The target was an HMA domain-containing protein, possibly just one domain of it, and the binder was a nanobody (VHH).

Target sequence: MTTVDALYRYSVPPTEAAVLALNNLREVYGVRRLTIDVAAKTVRVEYDATRFGEPVVRQLLRRAGLQIAEPETLVLPAPPPSPPAQPVSAPAKA

Starting nanobody: EVQLVESGGGVVQPGGSLRLSCVASRISVSDLVMAWYRQTPGNQRDWLATILFEDHTNYADSVKGRFTVSRDNAKNTVYLQMNSLRPEDTALYYCRDILYNYWGQGTLVTVSS

Backbone model:
Amino acid sequence: MTTVDALYRYSVPPTEAAVLALNNLREVYGVRRLTIDVAAKTVRVEYDATRFGEPVVRQLLRRAGLQIAEPETLVLPAPPPSPPAQPVSAPAKA
Amino acid sequence: EVQLVESGGGVVQPGGSLRLSCVASRISVSDLVMAWYRQTPGNQRDWLATILFEDHTNYADSVKGRFTVSRDNAKNTVYLQMNSLRPEDTALYYCRDILYNYWGQGTLVTVSS
Repeated sequence: MTTVDALYRYSVPPTEAAVLALNNLREVYGVRRLTIDVAAKTVRVEYDATRFGEPVVRQLLRRAGLQIAEPETLVLPAPPPSPPAQPVSAPAKA
Repeated sequence: EVQLVESGGGVVQPGGSLRLSCVASRISVSDLVMAWYRQTPGNQRDWLATILFEDHTNYADSVKGRFTVSRDNAKNTVYLQMNSLRPEDTALYYCRDILYNYWGQGTLVTVSS
């Protein structure tokens, strides 16, 4: 029961570069799932709380370019465990 | 253009140690999520270690206790200290900026007697 689910509302739509950086966060060990909901203006992060806590997740999102709305995002209970997603392949290099 | 350049690879006997360096240019390592990977022929790159903000670190189980990642912001460098090396650690080692998906060219580590 190490997976924590956190929901973050943003105030300004992320740029294309920020969306790409947000997607790359799925490759950070401990990040299990990241979902952007454009209609709700939210980003949901499921993460392994034994690796890092919510302040690290929030800082990862901000460094990726997400403008998190104030006040603070609520941490949700983890969903039931699900099978692992496919591992991310090595990225292409230009 | 952002560049990441690894160095410090070489040939070492089992039980030996090496320190790999990853020097960044045109971007500050203090603002990045840096990770080390390794790759053997015919396989995917395996994640080894990540260093986050405020030097939060995470390690793959296969290297925990033997490898240490660190950062020197003044030199704009991330290090991978590898101790108690084993033949199965032989691989091409890469550093990566996860947020912006920049990779270095790799540095070869060979562990053999």

The site was a largely helical surface, mixing greasy side chains such as Leu25, Val56 and Leu60 with polar Asn24 and charged Glu27 and Arg63. Loops added Val28, Tyr29, Arg51 and Phe52. Numbering runs sequentially along each chain, not by an antibody scheme.

All structures and outcomes here were computed predictions, not laboratory measurements. Each variant was compared with its parent, the best design up to that point.

## Variant 1

The edits were p.Asn58Asp + p.Arg96Tyr. In CDR2, Asn58 had grazed target Tyr29, Arg51 and Phe52, while Arg96 in CDR3 had formed a salt bridge with target Glu27.

The variant ranked far lower and was dropped, with no reliable pose to inspect. Tyrosine cannot replace arginine's positive charge, so losing the bridge was a plausible cause, although the new aspartate may have contributed.

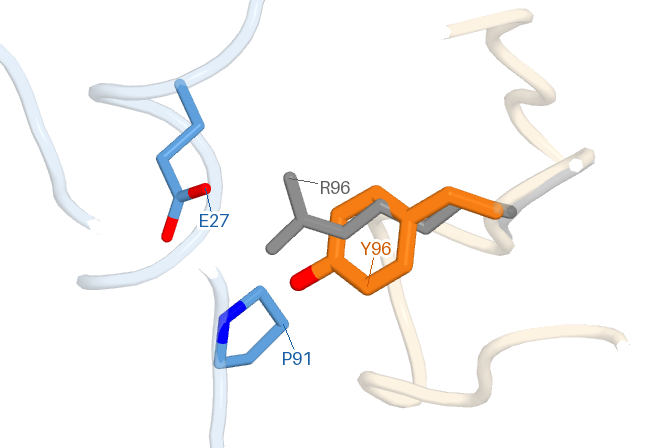
The p.Arg96Tyr edit laid onto the parent's pose with target Glu27 and Pro91, showing the old side chain in gray, the new in orange and target residues in blue. These views use one predicted model apiece and draw its polar contacts as dashes; a bond that most other predictions lack is treated as absent in the text.

## Variant 2

Next came p.Val33Trp + p.His56Leu + p.Asn101Met, one edit in each CDR. Val33 had brushed target Val28 and Leu60, His56 had rested on target Val56, and Asn101 had just reached target Asn24.

The combination was predicted to be severely damaging and was discarded. No convincing complex emerged. Tryptophan may have been too bulky for a valine's space, but the three effects could not be separated.

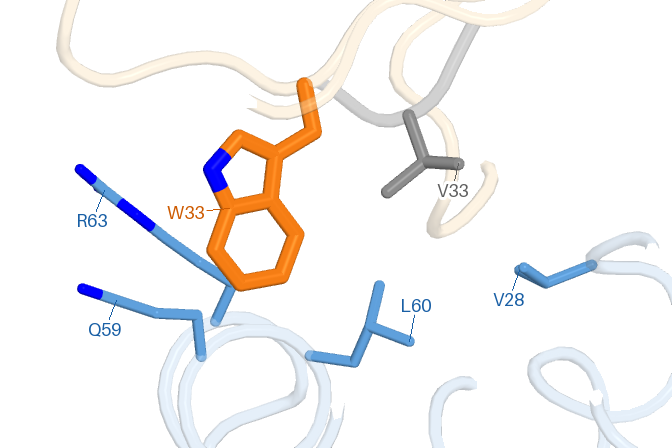
The p.Val33Trp edit with target Val28, Gln59, Leu60 and Arg63.

## Variant 3

This variant carried p.Val29Ile + p.Tyr100Trp. Val29 in CDR1 had no lasting target contact, and Tyr100 in CDR3 had hydrogen-bonded to the backbone of target Arg63.

It ranked higher and became the parent. Ile29 still made no steady contact, while Trp100 traded the hydrogen bond for packing against target Ala17 and Ala21. Alanines leave room on a helix for a broad ring to lie close, which may explain the gain, though an indirect effect of Ile29 remained possible.

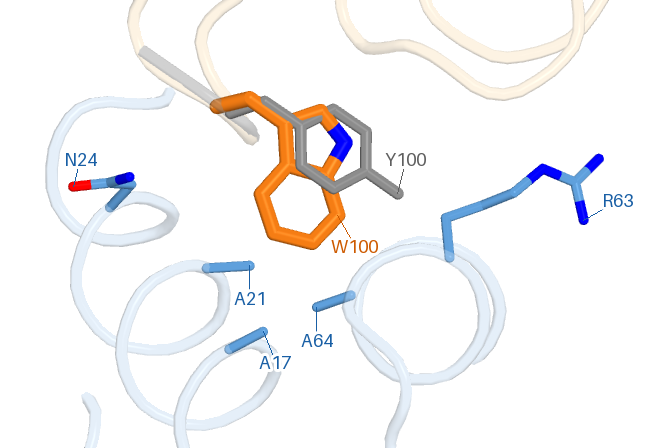
The p.Tyr100Trp edit with target Ala17, Ala21, Asn24, Arg63 and Ala64.

## Variant 4

In p.Ser30Asp + p.Phe53Tyr, the first edit replaced a CDR1 serine that now only skimmed target Arg63. The second replaced a CDR2 ring lying against target Gln59, Leu60 and Arg63.

The pair was predicted to be tolerated, ranking about level, and the parent stayed. Asp30 made a backbone hydrogen bond to Arg63, while Tyr53 kept Gln59 and Arg63 but lost Leu60. A gain and a loss may have cancelled, or neither mattered much.

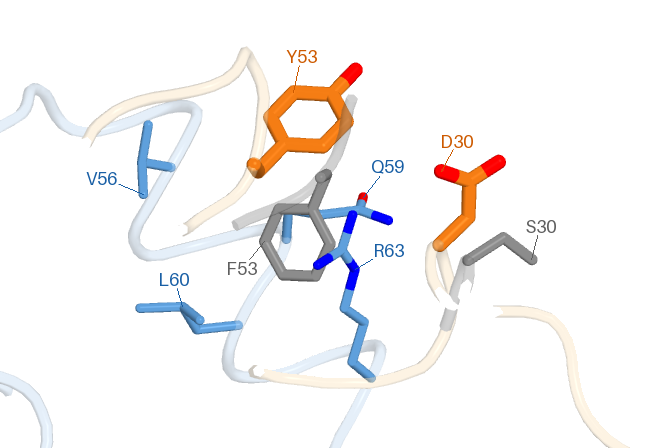
The p.Ser30Asp and p.Phe53Tyr edits with target Val56, Gln59, Leu60 and Arg63.

## Variant 5

The edits were p.Ile29Val + p.Ile98Gly + p.Trp100Tyr. Ile29 had no stable contact, Ile98 in CDR3 had leaned on target Glu27 and Val28, and Trp100 had covered target Ala17 and Ala21.

This variant was expected to reduce affinity sharply and was set aside. It had no dependable pose, even though it differed from the starting nanobody only by Gly98. Glycine probably both removed hydrophobic packing and loosened the loop.

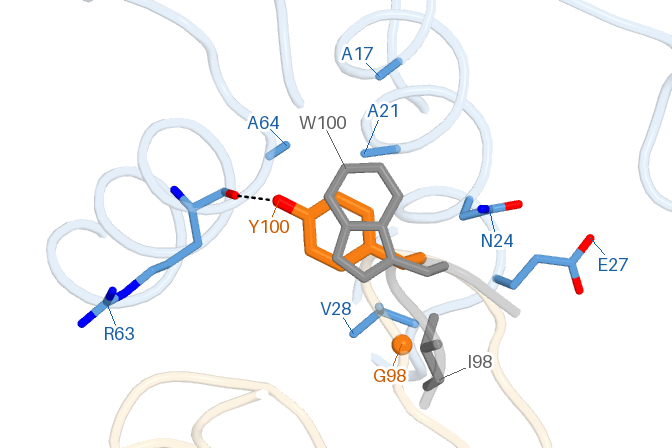
The p.Ile98Gly and p.Trp100Tyr edits with target Ala17, Ala21, Asn24, Glu27, Val28, Arg63 and Ala64.

## Variant 6

Here p.Phe53Leu + p.Leu99Thr changed two hydrophobic residues. Phe53 had contacted target Gln59, Leu60 and Arg63. Leu99 in CDR3 had nestled among target Leu25, Arg63 and Ala64, with a backbone hydrogen bond to target Asn24.

The result ranked far below the parent, which was kept. The nanobody could not be placed with confidence. Shorter, polar threonine would probably fill the leucine's niche poorly, and Leu53 lacked a flat aromatic face, so either edit could have been responsible.

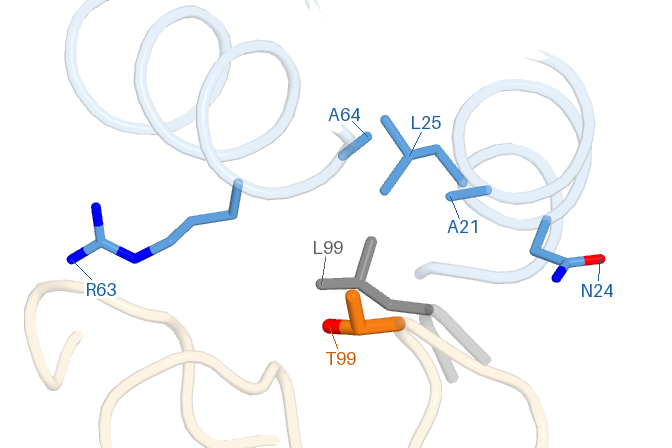
The p.Leu99Thr edit laid onto the parent's pose with target Ala21, Asn24, Leu25, Arg63 and Ala64.

## Variant 7

With p.Ser30Gly + p.Trp100Tyr, the residues replaced were a serine at the fringe of target Arg63 and the tryptophan over target Ala17 and Ala21.

The variant ranked lower and was not kept. Gly30 made a backbone hydrogen bond to Arg63 and binder Phe53 gained target Val56, but Tyr100 only grazed target Ala21, Asn24 and Arg63. Since Ile29 was still present, this supported a role for the larger ring, although Gly30 clouded the comparison.

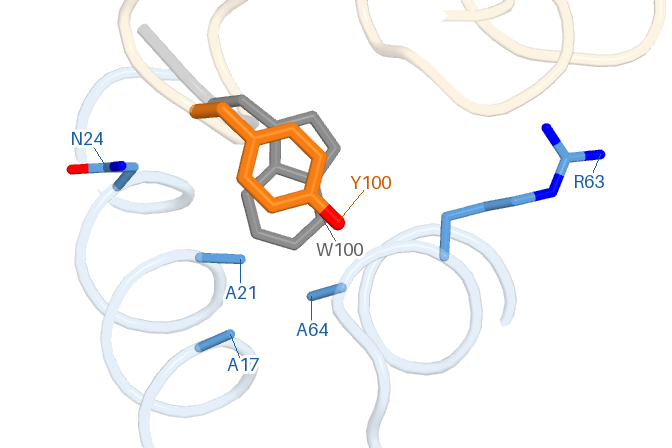
The p.Trp100Tyr edit with target Ala17, Ala21, Asn24, Arg63 and Ala64.

## Variant 8

This variant combined p.Asp31Ser + p.Glu54Gln + p.His56Val. Asp31 in CDR1 had formed a salt bridge with target Arg63. In CDR2, Glu54 had no steady partner and His56 had rested on target Val56.

The set was expected to enhance affinity, and all three edits were carried forward. Yet the new contacts were faint: Ser31 with Arg63, Gln54 with target Gln59, and binder Val56 with target Arg51, Phe52 and Val56. They did not explain the gain, but the Asp31 bridge was evidently dispensable in this combination.

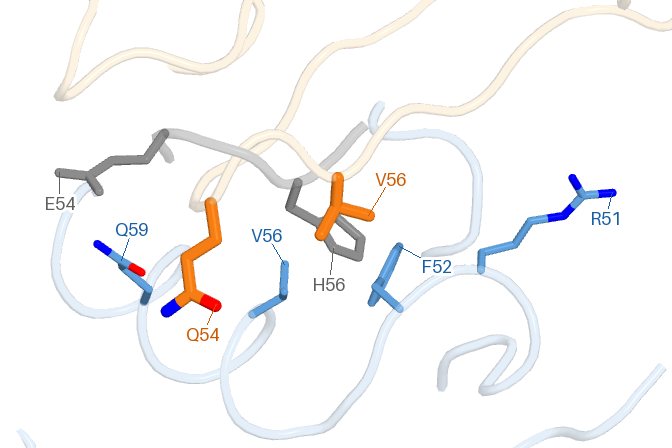
The p.Glu54Gln and p.His56Val edits with target Arg51, Phe52, Val56 and Gln59.

## Variant 9

The next pair was p.Val56Leu + p.Asn101Gly. Binder Val56 had lightly touched target Arg51, Phe52 and Val56, and Asn101 had brushed target Asn24.

It ranked much lower, leaving the parent in place. Leu56 packed against target Val56, Gly101 still brushed Asn24, and binder Tyr37 gained a hydrogen bond to target Glu27. These contacts did not account for the drop. Leucine may have shifted CDR2, or glycine may have made CDR3 too flexible.

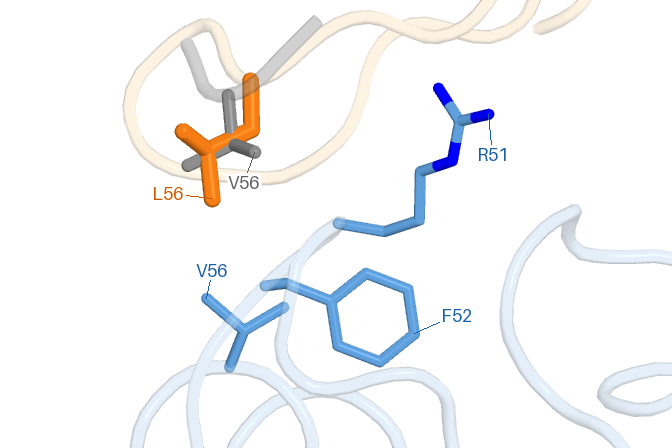
The p.Val56Leu edit with target Arg51, Phe52 and Val56.

## Variant 10

The edits p.Asn58Asp + p.Ile98Arg each introduced a charge. Asn58 had by now settled against target Tyr29 and Arg51, and Ile98 lay on target Glu27 and Val28.

They were predicted to be highly damaging and were rejected, with no trustworthy pose. Arginine might have paired with Glu27, but it would also have put a charge against greasy Val28. Asp58, present in variant 1 too, was an equally possible cause.

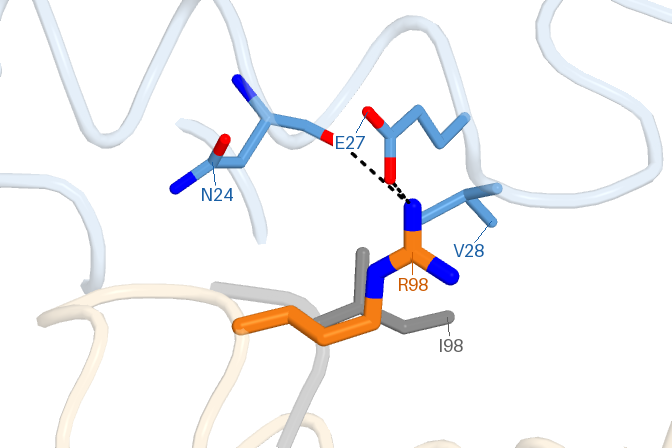
The p.Ile98Arg edit with target Asn24, Glu27 and Val28.

## Variant 11

Both edits in p.Asp55Asn + p.Asn58Gln fell in CDR2. Asp55 had no persistent target contact, while Asn58 had lain against target Tyr29 and Arg51.

Predicted to be advantageous, this variant became the parent. Asn55 remained without a steady partner. Gln58 packed against Tyr29 and hydrogen-bonded to its backbone, probably because an extra methylene brought the amide within reach. Removing the charge at binder position 55 may also have helped.

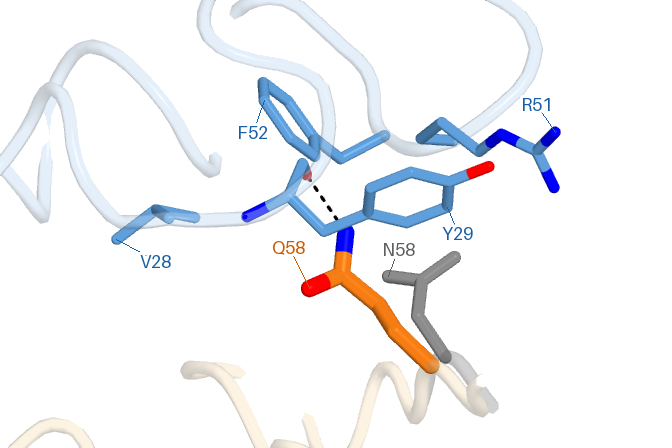
The p.Asn58Gln edit with target Val28, Tyr29, Arg51 and Phe52.

## Variant 12

Then came p.Leu52Ile + p.Gln58Asn. Leu52 in CDR2 had sat among target Val28, Phe52 and Val56, and Gln58 had held target Tyr29 through packing and a hydrogen bond.

The variant ranked lower and was dropped. Ile52 exchanged Val28 for target Leu60, and Asn58 left Tyr29 for target Arg51. In CDR3, Ile98 lost its packing with target Asn24 and Trp100 with target Ala64. The shorter amide and altered branching may together have shifted the nanobody's seating.

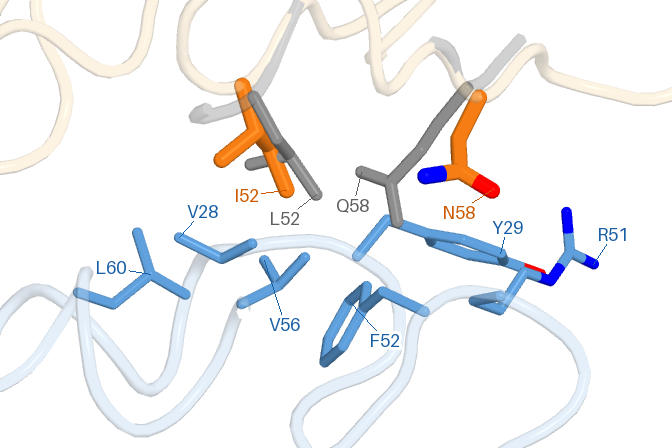
The p.Leu52Ile and p.Gln58Asn edits with target Val28, Tyr29, Arg51, Phe52, Val56 and Leu60.

## Variant 13

This variant carried p.Ser30Leu + p.Phe53Tyr + p.Asn101Met. Ser30 and Asn101 had skimmed target Arg63 and Asn24, respectively, while Phe53 had covered target Gln59, Leu60 and Arg63.

It was expected to reduce affinity and was not retained. Tyr53 lay on target Val56 and Gln59, and Met101 on Asn24. Binder Leu30 and Leu32 made backbone hydrogen bonds to Arg63, and binder Val33 reached Leu60. However, binder Arg71 came close to Arg63, and repulsion between them may have outweighed the additions.

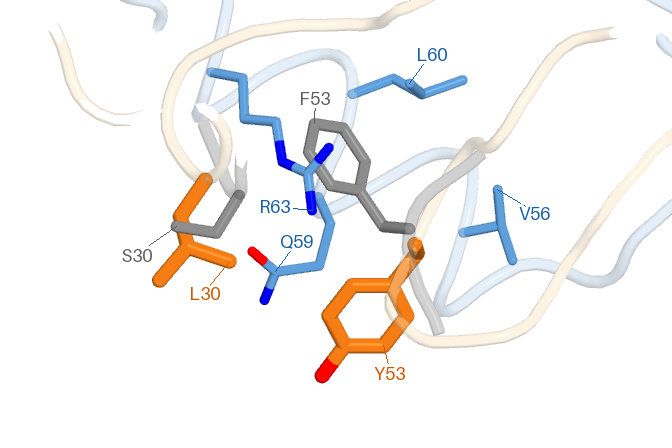
The p.Ser30Leu and p.Phe53Tyr edits with target Val56, Gln59, Leu60 and Arg63.

## Variant 14

Three aromatic residues arrived with p.Val33Tyr + p.Leu52Trp + p.Arg96Tyr. Val33 had grazed target Val28 and Leu60, Leu52 had fitted against target Val28, Phe52 and Val56, and Arg96 had paired with target Glu27.

The variant ranked far lower and was discarded without a credible pose. Crowding at the hydrophobic patch and loss of the salt bridge were both plausible causes, echoing variants 2 and 1.

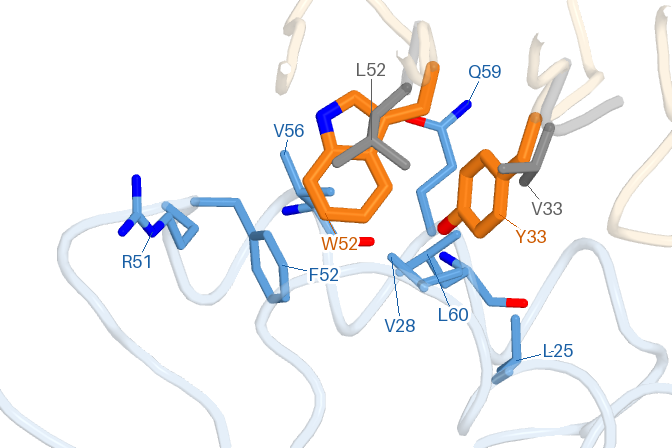
The p.Val33Tyr and p.Leu52Trp edits laid onto the parent's pose with target Leu25, Val28, Arg51, Phe52, Val56, Gln59 and Leu60.

## Variant 15

The pair p.Leu52Phe + p.Val56Ile enlarged two CDR2 side chains. Leu52 had contacted target Val28, Phe52 and Val56, and binder Val56 had brushed target Arg51, Phe52 and Val56.

A large loss of affinity was predicted, so the parent stayed. Binder Phe52 gained target Leu60 but lost target Phe52, and Ile56 only grazed target Val56. As in variant 12, Ile98 lost packing with target Asn24 and Trp100 with target Ala64, suggesting that reshaping position 52 could disturb CDR3.

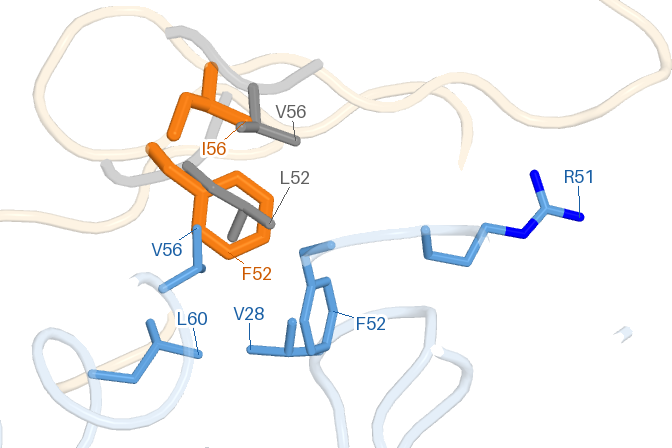
The p.Leu52Phe and p.Val56Ile edits with target Val28, Arg51, Phe52, Val56 and Leu60.

## Variant 16

Two starting residues returned in p.Val56His + p.Gln58Asn. Binder Val56 had lightly met target Arg51, Phe52 and Val56, and Gln58 had hydrogen-bonded to the backbone of target Tyr29.

This variant ranked far lower and was set aside. His56 packed against Phe52 and binder Ser31 against target Arg63, but Asn58 only brushed Tyr29 and Arg51, and binder Leu52 lost target Val56. The missing hydrogen bond and a displaced leucine probably both contributed.

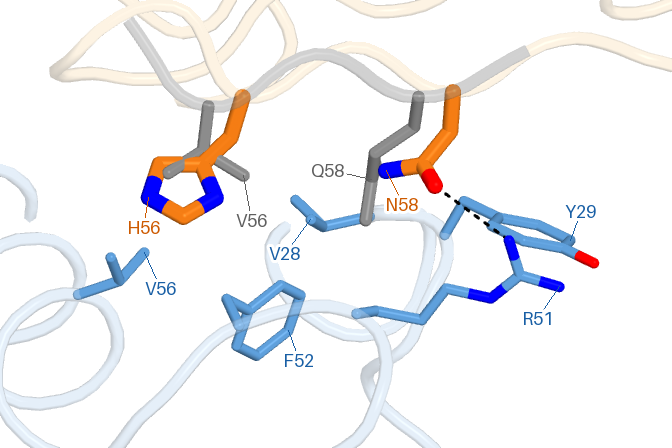
The p.Val56His and p.Gln58Asn edits with target Val28, Tyr29, Arg51, Phe52 and Val56.

## Variant 17

The edits were p.Gln54Asp + p.Val56His + p.Trp100Tyr. Gln54 had skimmed target Pro55, Val56 and Gln59, and binder Val56 had skimmed target Arg51, Phe52 and Val56. Trp100 had covered target Ala17, Ala21 and Ala64.

The set was predicted to be strongly damaging and was not adopted. All three new residues made only glancing contacts, and binder Leu52 lost its packing with target Val28, Phe52 and Val56. Packing thus thinned in both CDR2 and CDR3, which probably explained the drop.

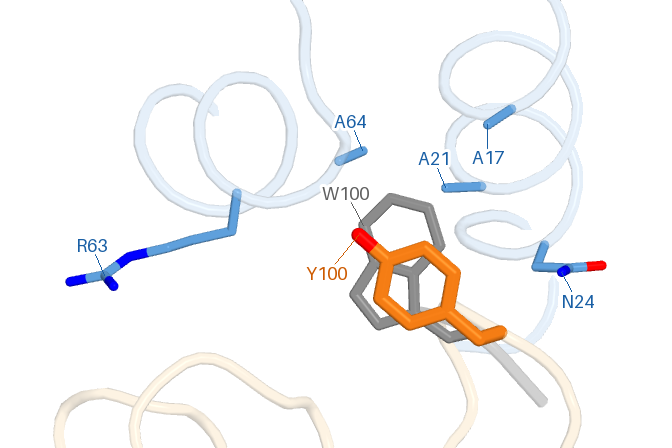
The p.Trp100Tyr edit with target Ala17, Ala21, Asn24, Arg63 and Ala64.

## The resulting design

Variant 11 was the best overall, ranking far above the start with a confidently predicted interface. It carried p.Val29Ile + p.Asp31Ser + p.Glu54Gln + p.Asp55Asn + p.His56Val + p.Asn58Gln + p.Tyr100Trp.

Final sequence: EVQLVESGGGVVQPGGSLRLSCVASRISISSLVMAWYRQTPGNQRDWLATILFQNVTQYADSVKGRFTVSRDNAKNTVYLQMNSLRPEDTALYYCRDILWNYWGQGTLVTVSS

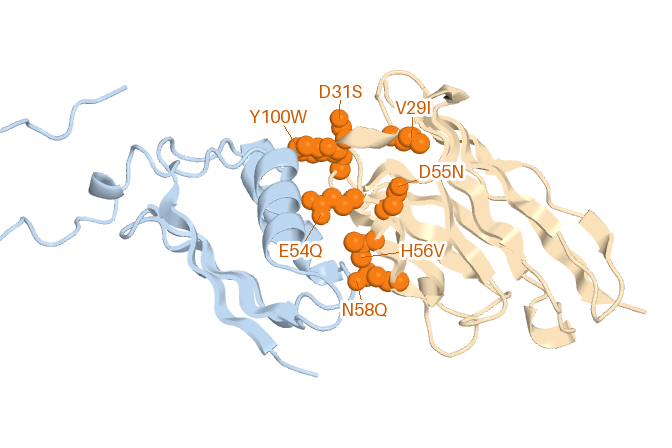
The whole final complex, with the target in pale blue, the binder in pale orange and side chains that differ from the start as orange spheres.

## What the predictions favored

In CDR3, the predictions favored a positive Arg96 opposite target Glu27, followed closely by hydrophobic residues: Ile98 on target Val28, Leu99 against target Leu25, Arg63 and Ala64, and a broad Trp100 over target Ala17, Ala21 and Ala64. Ile98 and Leu99 also made backbone hydrogen bonds to target Asn24.

In CDR2, they favored Leu52 against target Val28, Phe52 and Val56, an aromatic ring at binder position 53 beside target Gln59 and Arg63, and a compact valine at binder position 56. Gln58 supplied an amide long enough to reach the backbone of target Tyr29, on which framework Trp47 also rested.

Lower-ranking designs included those with bulky rings at binder positions 33 or 52, larger residues at 56, aspartate at 58, tyrosine at 96, or small or polar replacements at 98 and 99. Most edits came in groups, so these warnings remained inferences. Extra contacts alone were no assurance of better predicted affinity, particularly when the packing of Leu52 or Trp100 was disturbed.